The starting design is a nanobody modelled against a PilZ domain-containing protein from Thiocystis, lying across the target's strands with all three CDR loops and part of its framework. All structures and effects here are computational predictions, and real binding may differ.

Target: MDHRLGQRVDITLPVRLRFQDQTNHSGFTVNVGRGGMFVETRAPVPAHGCVEVQIALDLSAGGQDILLSAFVVHRFGSGLGLMFRDLDASNGQMIENLLIQFG

Starting nanobody: EVQLVESGGGVVQPGGSLRLSCAASGSTVTPLLMAWYRQAPGKQRELVALINLFGRINSADSVKGRFTISRVNAKDTVYLQMNSLRPEDTALYYCYMTYEENSRFLHYWGQGTLVTVSS

Backbone model:
């Protein structure tokens, strides 16, 4: 059995990241899974701490932007690994829908 | 007000090719994300392909190897090259773009261009 239990899907969606110092940064998802995601940013960003994440979704799917909290767990190049902090039921379902739609 | 205008749809035989294009007007900034969706009669709208500002692309499995999305930022235009068309590709194809303005994501859709694949 694979030691990694979660599925990740490759999908690029716009994101905004707001760090604890109140700075805002833009980028795109690279992949999304149940417990986290990898994002690429337009410019270097803080590589630590808690970040508020807004993920853009299209309106035709009945979706809304996803707003959630995450921890930065690592940095690779222009990318940032994020682990979701506390998913409520609504955000959890939105993530599941992304995995189904793009998996 | 941003408006998206699709073109390039039509009737084509199976195995044929079409190129869709979609141009945005009314914006002073480059879209973050450009995409094509499609909707067949009686079905939900589904993603066909996405492309972001960095050139990263995602495509539905059903079209991989057959459809290619591209963008020209200087023209705010997205294209979909569709090759090896099949009857199941028959659908209304919608252009979609995402912008960021005033720390908000704005989503725009075209009215659609019809692609019919039939013998």
């Amino acid at each position: 059995m694979d030691h990694r239990l979660g599925q990740r899907v490759d999908i690029t969606l716009p994101v905004r990241l707001r760090f604890q110092d109140q700075t805002n940064h833009s980028g795109f998802t690279v992949n999304v899974g149940r417990g986290g995601m990898f994002v690429e940013t337009r410019a270097p960003v803080p590589a630590h701490g808690c970040v508020e994440v807004q993920i853009a979704l299209d309106l035709s799917a009945g979706g809304q932007d996803i707003l959630l909290s995450a921890f930065v767990v690592h940095r690779f190049g222009s990318g940032l690994g994020l682990m979701f902090r506390d998913l409520d039921a609504s955000n959890g379902q939105m993530i599941e829908n992304l995995l189904i739609q793009f998996g | 007000e941003v408006q998206l205008v699709e073109s390039g749809g039509g009737v084509v035989q199976p195995g044929g090719s079409l190129r869709l294009s979609c141009a945005a007007s009314g914006s002073t900034v480059t879209p973050l994300l450009m995409a094509w969706y499609r909707q067949a009669p009686g079905k939900q709208r589904e993603l066909v392909a996405l492309i972001n500002l960095f050139g990263r692309i995602n495509s539905a499995d059903s079209v991989k190897g057959r459809f290619t999305i591209s963008r020209v930022n200087a023209k705010d235009t997205v294209y979909l090259q569709m090759n090896s068309l099949r009857p199941e590709d028959t659908a209304l194809y919608y252009c979609y773009m995402t912008y960021e303005e005033n720390s908000r994501f704005l989503h725009y859709w075209g009215q659609g261009t019809l692609v019919t694949v039939s013998s």

Residues are numbered sequentially along each chain, without an antibody numbering scheme. CDR1 rests on the target's Pro14 and Phe28, while CDR2 spans target residues Asp10 to Thr12, Phe28, Glu40 and Arg42. CDR3 covers the target strands around Arg16, Ala56 and Asp65, and the framework meets the target's Asp58, Ser60 and Phe102. Each trial modifies the best design so far, the incumbent.

Q: What does Leu32→Pro + Leu50→Ser + Leu53→Ser do?

A: Predicted affinity decreases sharply, and the model cannot place the nanobody reliably. Leu32 in CDR1 touched the target's Pro14 and Phe28. In CDR2, Leu50 covered target Ile11 and Thr12, and Leu53 met Phe28. Losing so much nonpolar surface at once probably undermines the fit.

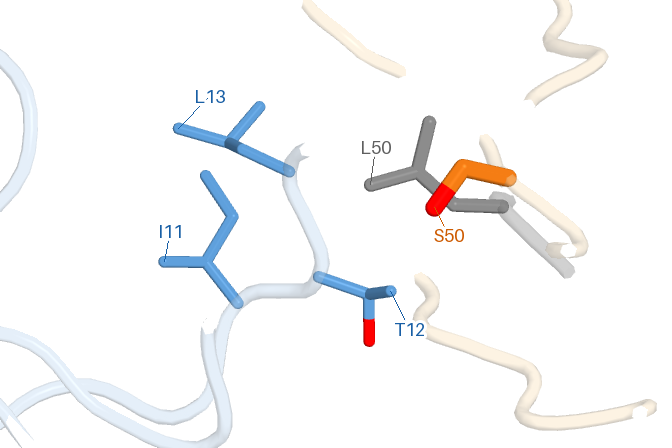
Leu50→Ser near Ile11, Thr12 and Leu13, with the old side chain gray, the new one orange and target residues blue. Throughout, dashed lines are the polar contacts of just the one model drawn; only those that persist from model to model count as bonds in the text.

Q: What about Leu32→Asn + Leu50→Gln + Phe54→Ser?

A: Again there is a large decrease in predicted affinity, with no dependable pose. All three nonpolar side chains become polar, including CDR2's Phe54, whose ring lay against the target's Phe28 and Glu40 to Arg42. Their individual effects cannot be separated.

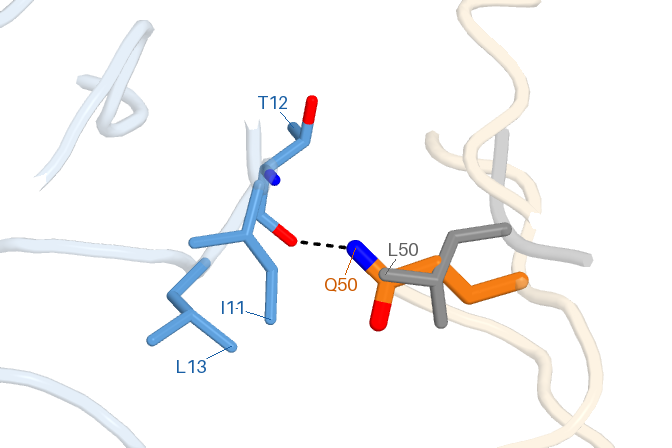
Leu50→Gln beside target Ile11, Thr12 and Leu13.

Q: How does Leu33→Phe + Asn58→Gln + Ser103→Asn fare?

A: Predicted affinity decreases steeply. In CDR1, Phe33 keeps target Pro14 and adds Leu13. Gln58 in CDR2 extends the hydrogen bonding to the target backbone at Asp10 to Thr12, and Asn103 in CDR3 still bonds to target Arg16. However, Leu50 loses target Ile11, and Asn52 its hydrogen bond to target Thr12. The larger side chains may disturb their neighbors, though the contacts hardly explain so large a drop.

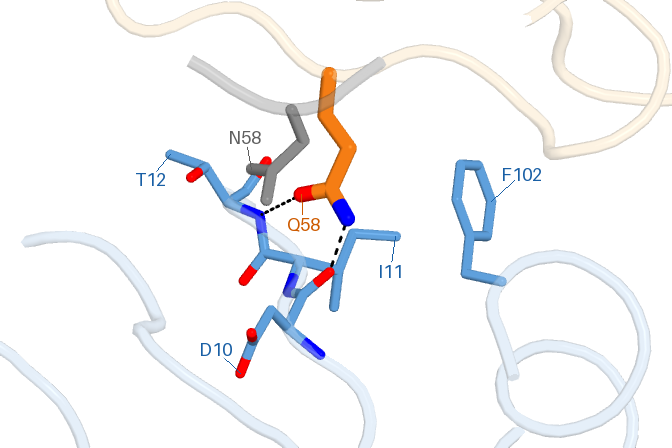
Asn58→Gln with target Asp10, Ile11, Thr12 and Phe102.

Q: What follows from Leu50→Tyr + Asn58→Leu + Phe105→Gln?

A: A large decrease in predicted affinity, and an uncertain placement. Leucine cannot make Asn58's side-chain hydrogen bonds to the target backbone, and tyrosine adds bulk at 50. Glutamine removes the CDR3 ring that covered target Pro14 to Arg16, Gln54 and Ala56. Any of these could contribute.

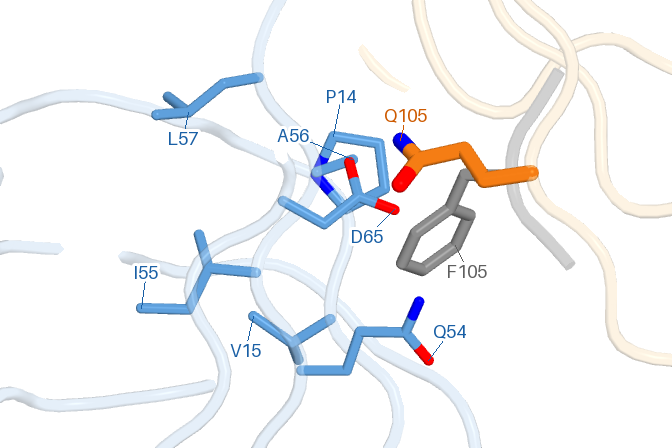
Phe105→Gln, laid onto the earlier pose, near target Pro14, Val15, Gln54, Ala56 and Asp65.

Q: And Phe54→Gln + Asn102→Thr + His107→Asp?

A: Predicted affinity decreases greatly, leaving no trustworthy pose. The ring at 54 is gone, while Asn102 in CDR3 had no stable contact to lose. His107, also in CDR3, hydrogen-bonded to the target's Asp65, so an aspartate here plausibly meets repulsion.

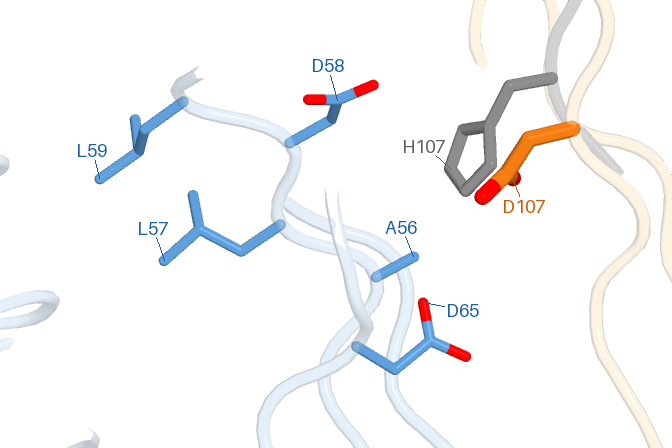
His107→Asp near target Ala56, Asp58, Leu59 and Asp65.

Q: What does His107→Arg do alone?

A: It increases predicted affinity and becomes the incumbent. Histidine touched the target's Ala56 and Leu59 and bonded to Asp65. Arginine keeps Ala56, reaches Gly63 and the Gln64 backbone, and forms salt bridges with Asp58 and Asp65. A long, positive side chain appears well matched to this acidic patch. The binder's Glu100 also gains a hydrogen bond to target Ser26.

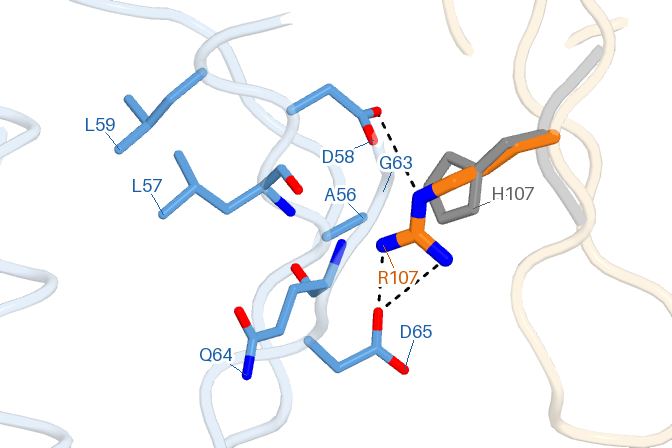
His107→Arg with target Ala56, Asp58, Gly63, Gln64 and Asp65.

Q: What happens with Arg56→Gln + Glu100→Lys + Arg107→Leu?

A: The decrease in predicted affinity is large, and no pose is convincing. Each original residue paired with an opposite charge on the target: CDR2's Arg56 with Glu40, CDR3's Glu100 with Arg16, and Arg107 with Asp58 and Asp65. Neutralizing the arginines and reversing the charge at 100 likely spoils that match.

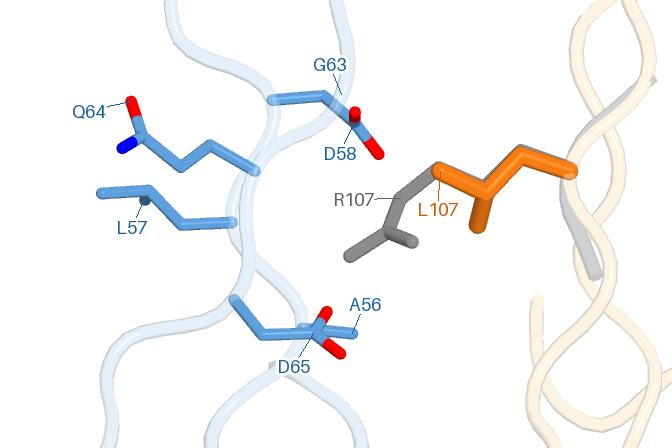
Arg107→Leu, laid onto the earlier pose, near target Ala56, Asp58 and Asp65.

Q: How about Leu53→Asp + Glu100→Asp + Phe105→Trp?

A: Predicted affinity decreases. Asp53 gains a salt bridge to target Arg42, and Trp105 reaches beyond phenylalanine's contacts to target Arg16, Ile55 and Asp65. The shorter Asp100 still pairs with Arg16 but loses target Ser26. Elsewhere, Asn52 loses its bond to target Glu40, and Thr98 leaves target Pro14. New contacts evidently do not guarantee a better design.

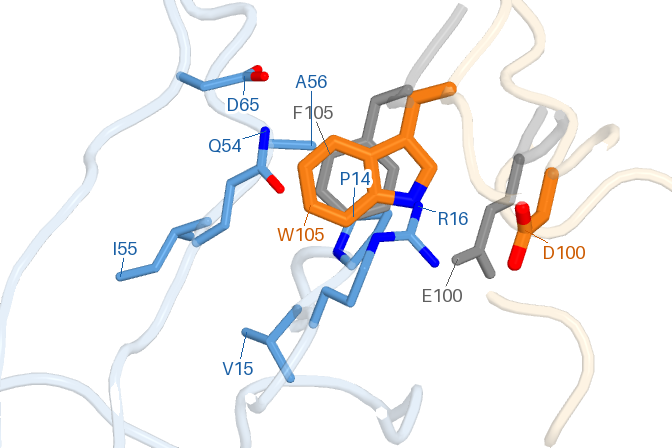
Phe105→Trp + Glu100→Asp with target Pro14, Arg16, Gln54, Ile55 and Asp65.

Q: What comes of Leu32→Ile + Ile57→Ser + Phe105→Trp?

A: An increase in predicted affinity, so all three carry forward. Ile32 keeps target Pro14 but drops Phe28, and position 57 in CDR2 has no lasting contact either way. Trp105 again spreads over the target strands, now with Glu100 intact. The binder's Asn58 and Ala60 meet target Phe102, and Asp61 makes a backbone hydrogen bond with target Gln101. The broader ring may help, but its contribution is not isolated.

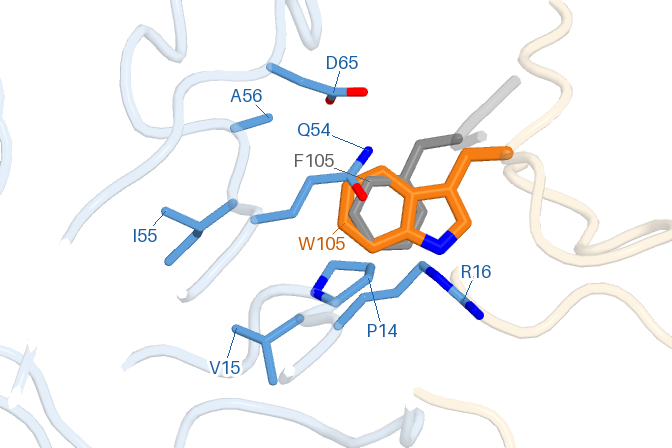
Phe105→Trp against target Pro14, Val15, Arg16, Gln54, Ile55 and Asp65.

Q: Where does Leu33→Ile + Leu53→Asp + Phe54→Tyr lead?

A: Predicted affinity increases, making this the incumbent. Ile33 touches target Phe28 as well as Pro14. Asp53 trades its Phe28 contact for a salt bridge with target Arg42, and Tyr54 preserves the ring contacts while hydrogen-bonding to that same arginine. The set seems to complement a nonpolar patch with a charged rim. Since Asp53 and Trp105 both appear here, Asp100 becomes a suspect for the earlier decrease.

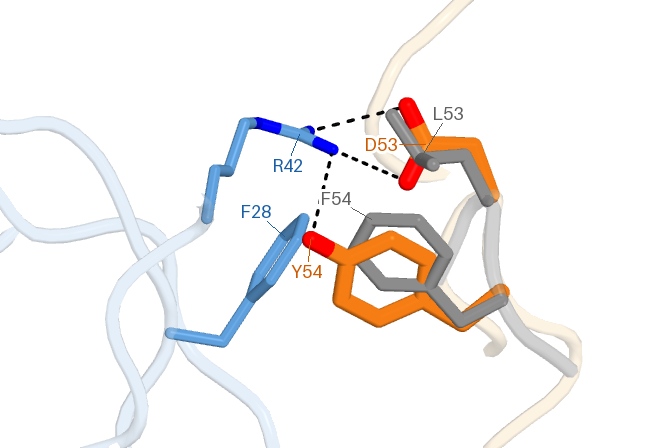
Phe54→Tyr + Leu53→Asp with target Phe28 and Arg42.

Q: What is the effect of Leu50→Met?

A: Predicted affinity decreases. Methionine retains the target's Ile11 and Thr12 and adds Leu13, but the binder's Asn58 loses target Phe102. Leucine's compact, branched shape may fit better than a longer, flexible chain.

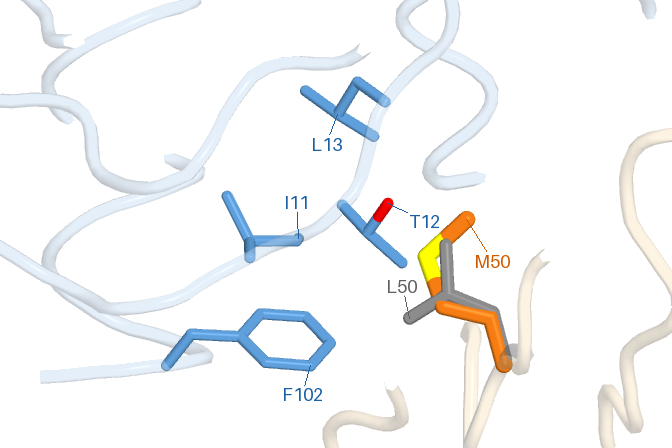
Leu50→Met with target Ile11, Thr12, Leu13 and Phe102.

Q: And Arg56→Ser?

A: This decreases predicted affinity. In the incumbent, Arg56 rests against target Thr12. Serine instead hydrogen-bonds to target Glu40 in a shifted pose, where Ile32 and Ile33 leave target Pro14 and Leu50 moves onto it. The long arginine may help hold the nanobody in register.

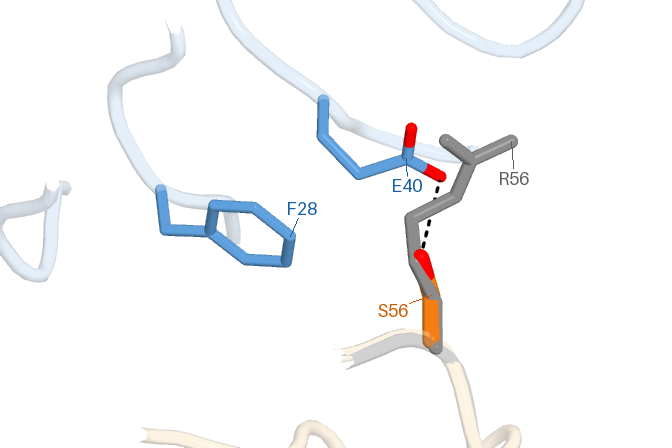
Arg56→Ser near target Phe28 and Glu40, with the old binder laid onto the new pose.

Q: What does Ile33→Thr + Leu50→Tyr + Tyr96→Phe bring?

A: A steep decrease in predicted affinity. The nanobody shifts, Thr33 loses target Pro14, and Tyr50 leaves target Ile11 and Thr12 for Phe28 and Glu40. At the base of CDR3, Phe96 lacks the hydroxyl that bonded to target Asp58 and ends up on Pro14. The framework's Tyr37 loses Asp58 too, suggesting that an anchor has come loose.

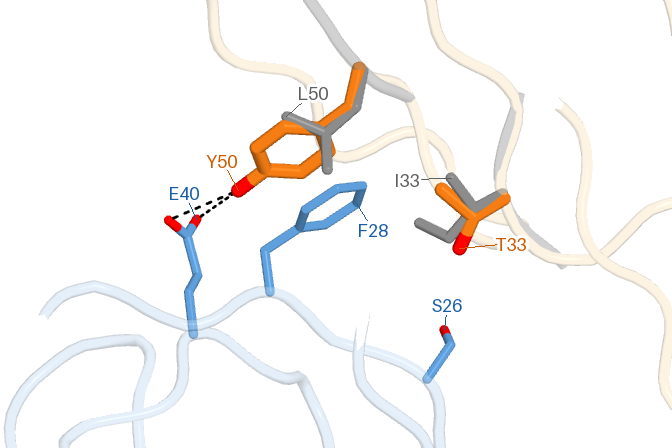
Leu50→Tyr + Ile33→Thr near target Ser26, Phe28 and Glu40, with the old binder laid onto the new pose.

Q: How does Trp105→Asp turn out?

A: Predicted affinity decreases sharply. Tryptophan covered the target's Pro14 to Arg16, Gln54 to Ala56, and Asp65, whereas aspartate touches only Arg16. The pose shifts and CDR1 loses its hold on Pro14 and Phe28. This single substitution suggests that the site needs broad, largely nonpolar coverage.

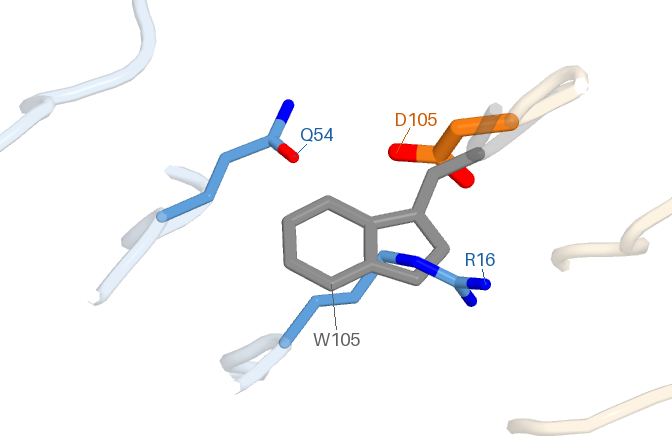
Trp105→Asp near target Arg16 and Gln54, with the old binder laid onto the new pose.

Q: What about Asn52→His?

A: The result is a large decrease in predicted affinity. In CDR2, asparagine hydrogen-bonded to target Thr12 and nestled against Phe28. Histidine instead meets target Ser26 as the nanobody moves, and Tyr37 loses its bond to the target's Asp58 backbone. The ring probably cannot reproduce the small amide's geometry.

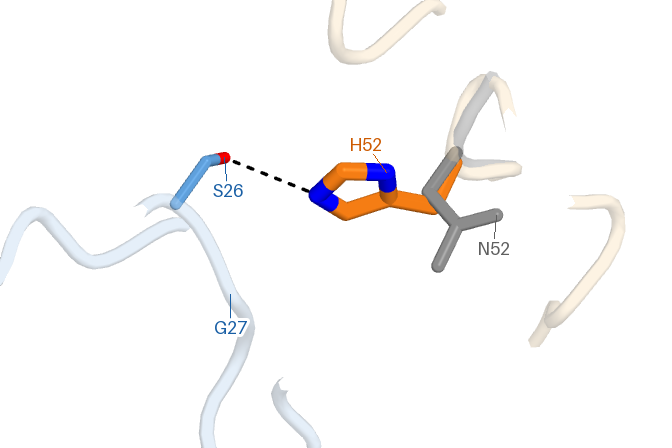
Asn52→His near target Ser26 and Gly27, with the old binder laid onto the new pose.

Q: What happens with Leu50→Phe + Tyr96→Asp + Arg104→Ser?

A: Predicted affinity decreases heavily, and the placement becomes unreliable. Phenylalanine may crowd the target's Ile11 and Thr12, while Asp96 replaces a hydrogen-bond partner of target Asp58 with a like charge. Arg104 in CDR3 had no consistent target contact.

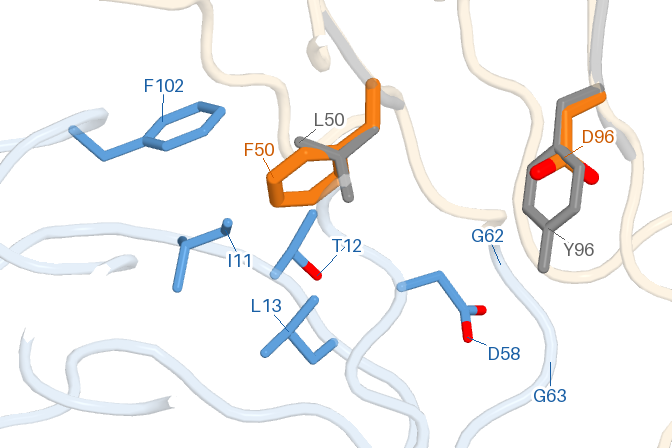
Leu50→Phe + Tyr96→Asp, laid onto the earlier pose, near target Ile11, Thr12, Asp58 and Phe102.

Q: How does Ile33→His + Asn52→Gln + Tyr96→Lys fare?

A: It decreases predicted affinity. Lys96 forms a salt bridge with target Asp58, and His33 exchanges target Phe28 for a bond to the Gly27 backbone. Gln52 bonds to target Ser26 in place of Thr12. The pose shifts, pulling Ile32 off target Pro14 and the framework's Leu47 off target Phe102. The new polar contacts apparently fail to compensate.

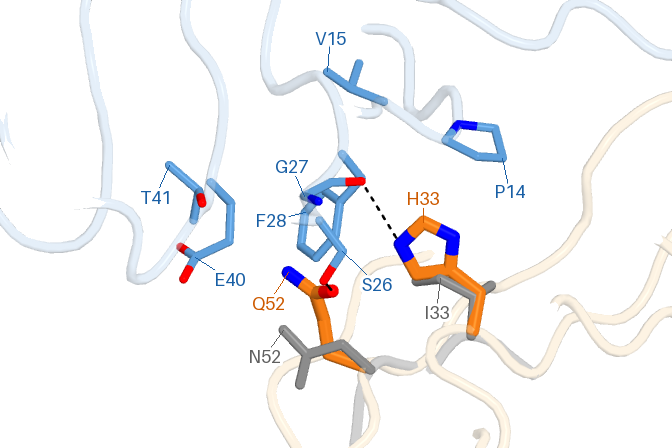
Asn52→Gln + Ile33→His near target Pro14, Ser26, Gly27 and Phe28, with the old binder laid onto the new pose.

The best design overall carries Leu32→Ile + Leu33→Ile + Leu53→Asp + Phe54→Tyr + Ile57→Ser + Phe105→Trp + His107→Arg. Its predicted affinity is far higher than the starting design's, and its interface is modelled with confidence.

Final nanobody: EVQLVESGGGVVQPGGSLRLSCAASGSTVTPIIMAWYRQAPGKQRELVALINDYGRSNSADSVKGRFTISRVNAKDTVYLQMNSLRPEDTALYYCYMTYEENSRWLRYWGQGTLVTVSS

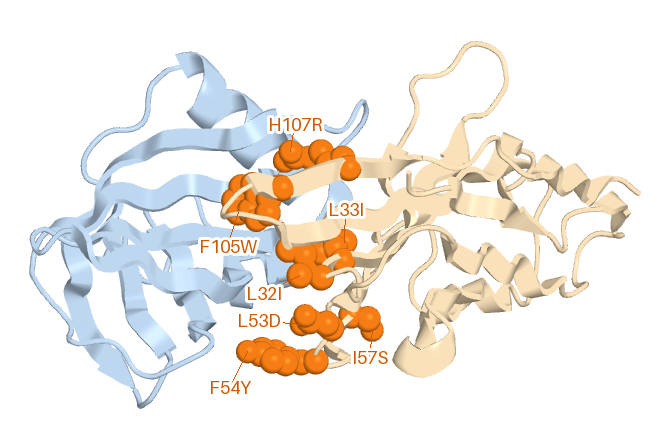
The final complex, with the target pale blue, the binder pale orange and side chains that differ from the start as orange spheres.

For this target, the predictions favor a nonpolar center bordered by matched charges. Single substitutions give the clearest support: a large aromatic at binder position 105 over the strands around target Pro14, arginine at 107 for target Asp58 and Asp65, and Leu50, Asn52 and Arg56 around target Thr12.

Combined substitutions suggest branched nonpolar residues at binder positions 32 and 33 for target Pro14 and Phe28, and Asp53 with Tyr54 for target Arg42. They also favor keeping Asn58 on the target backbone at Asp10 and Thr12, Tyr96 on target Asp58, and Glu100 on target Arg16.

The predictions argue against larger or polar replacements at binder positions 50 and 52, stripping the rings from 54 or 105, and placing acids near the target's Asp58 and Asp65. They also warn against gaining a contact at the price of sliding the nanobody out of position.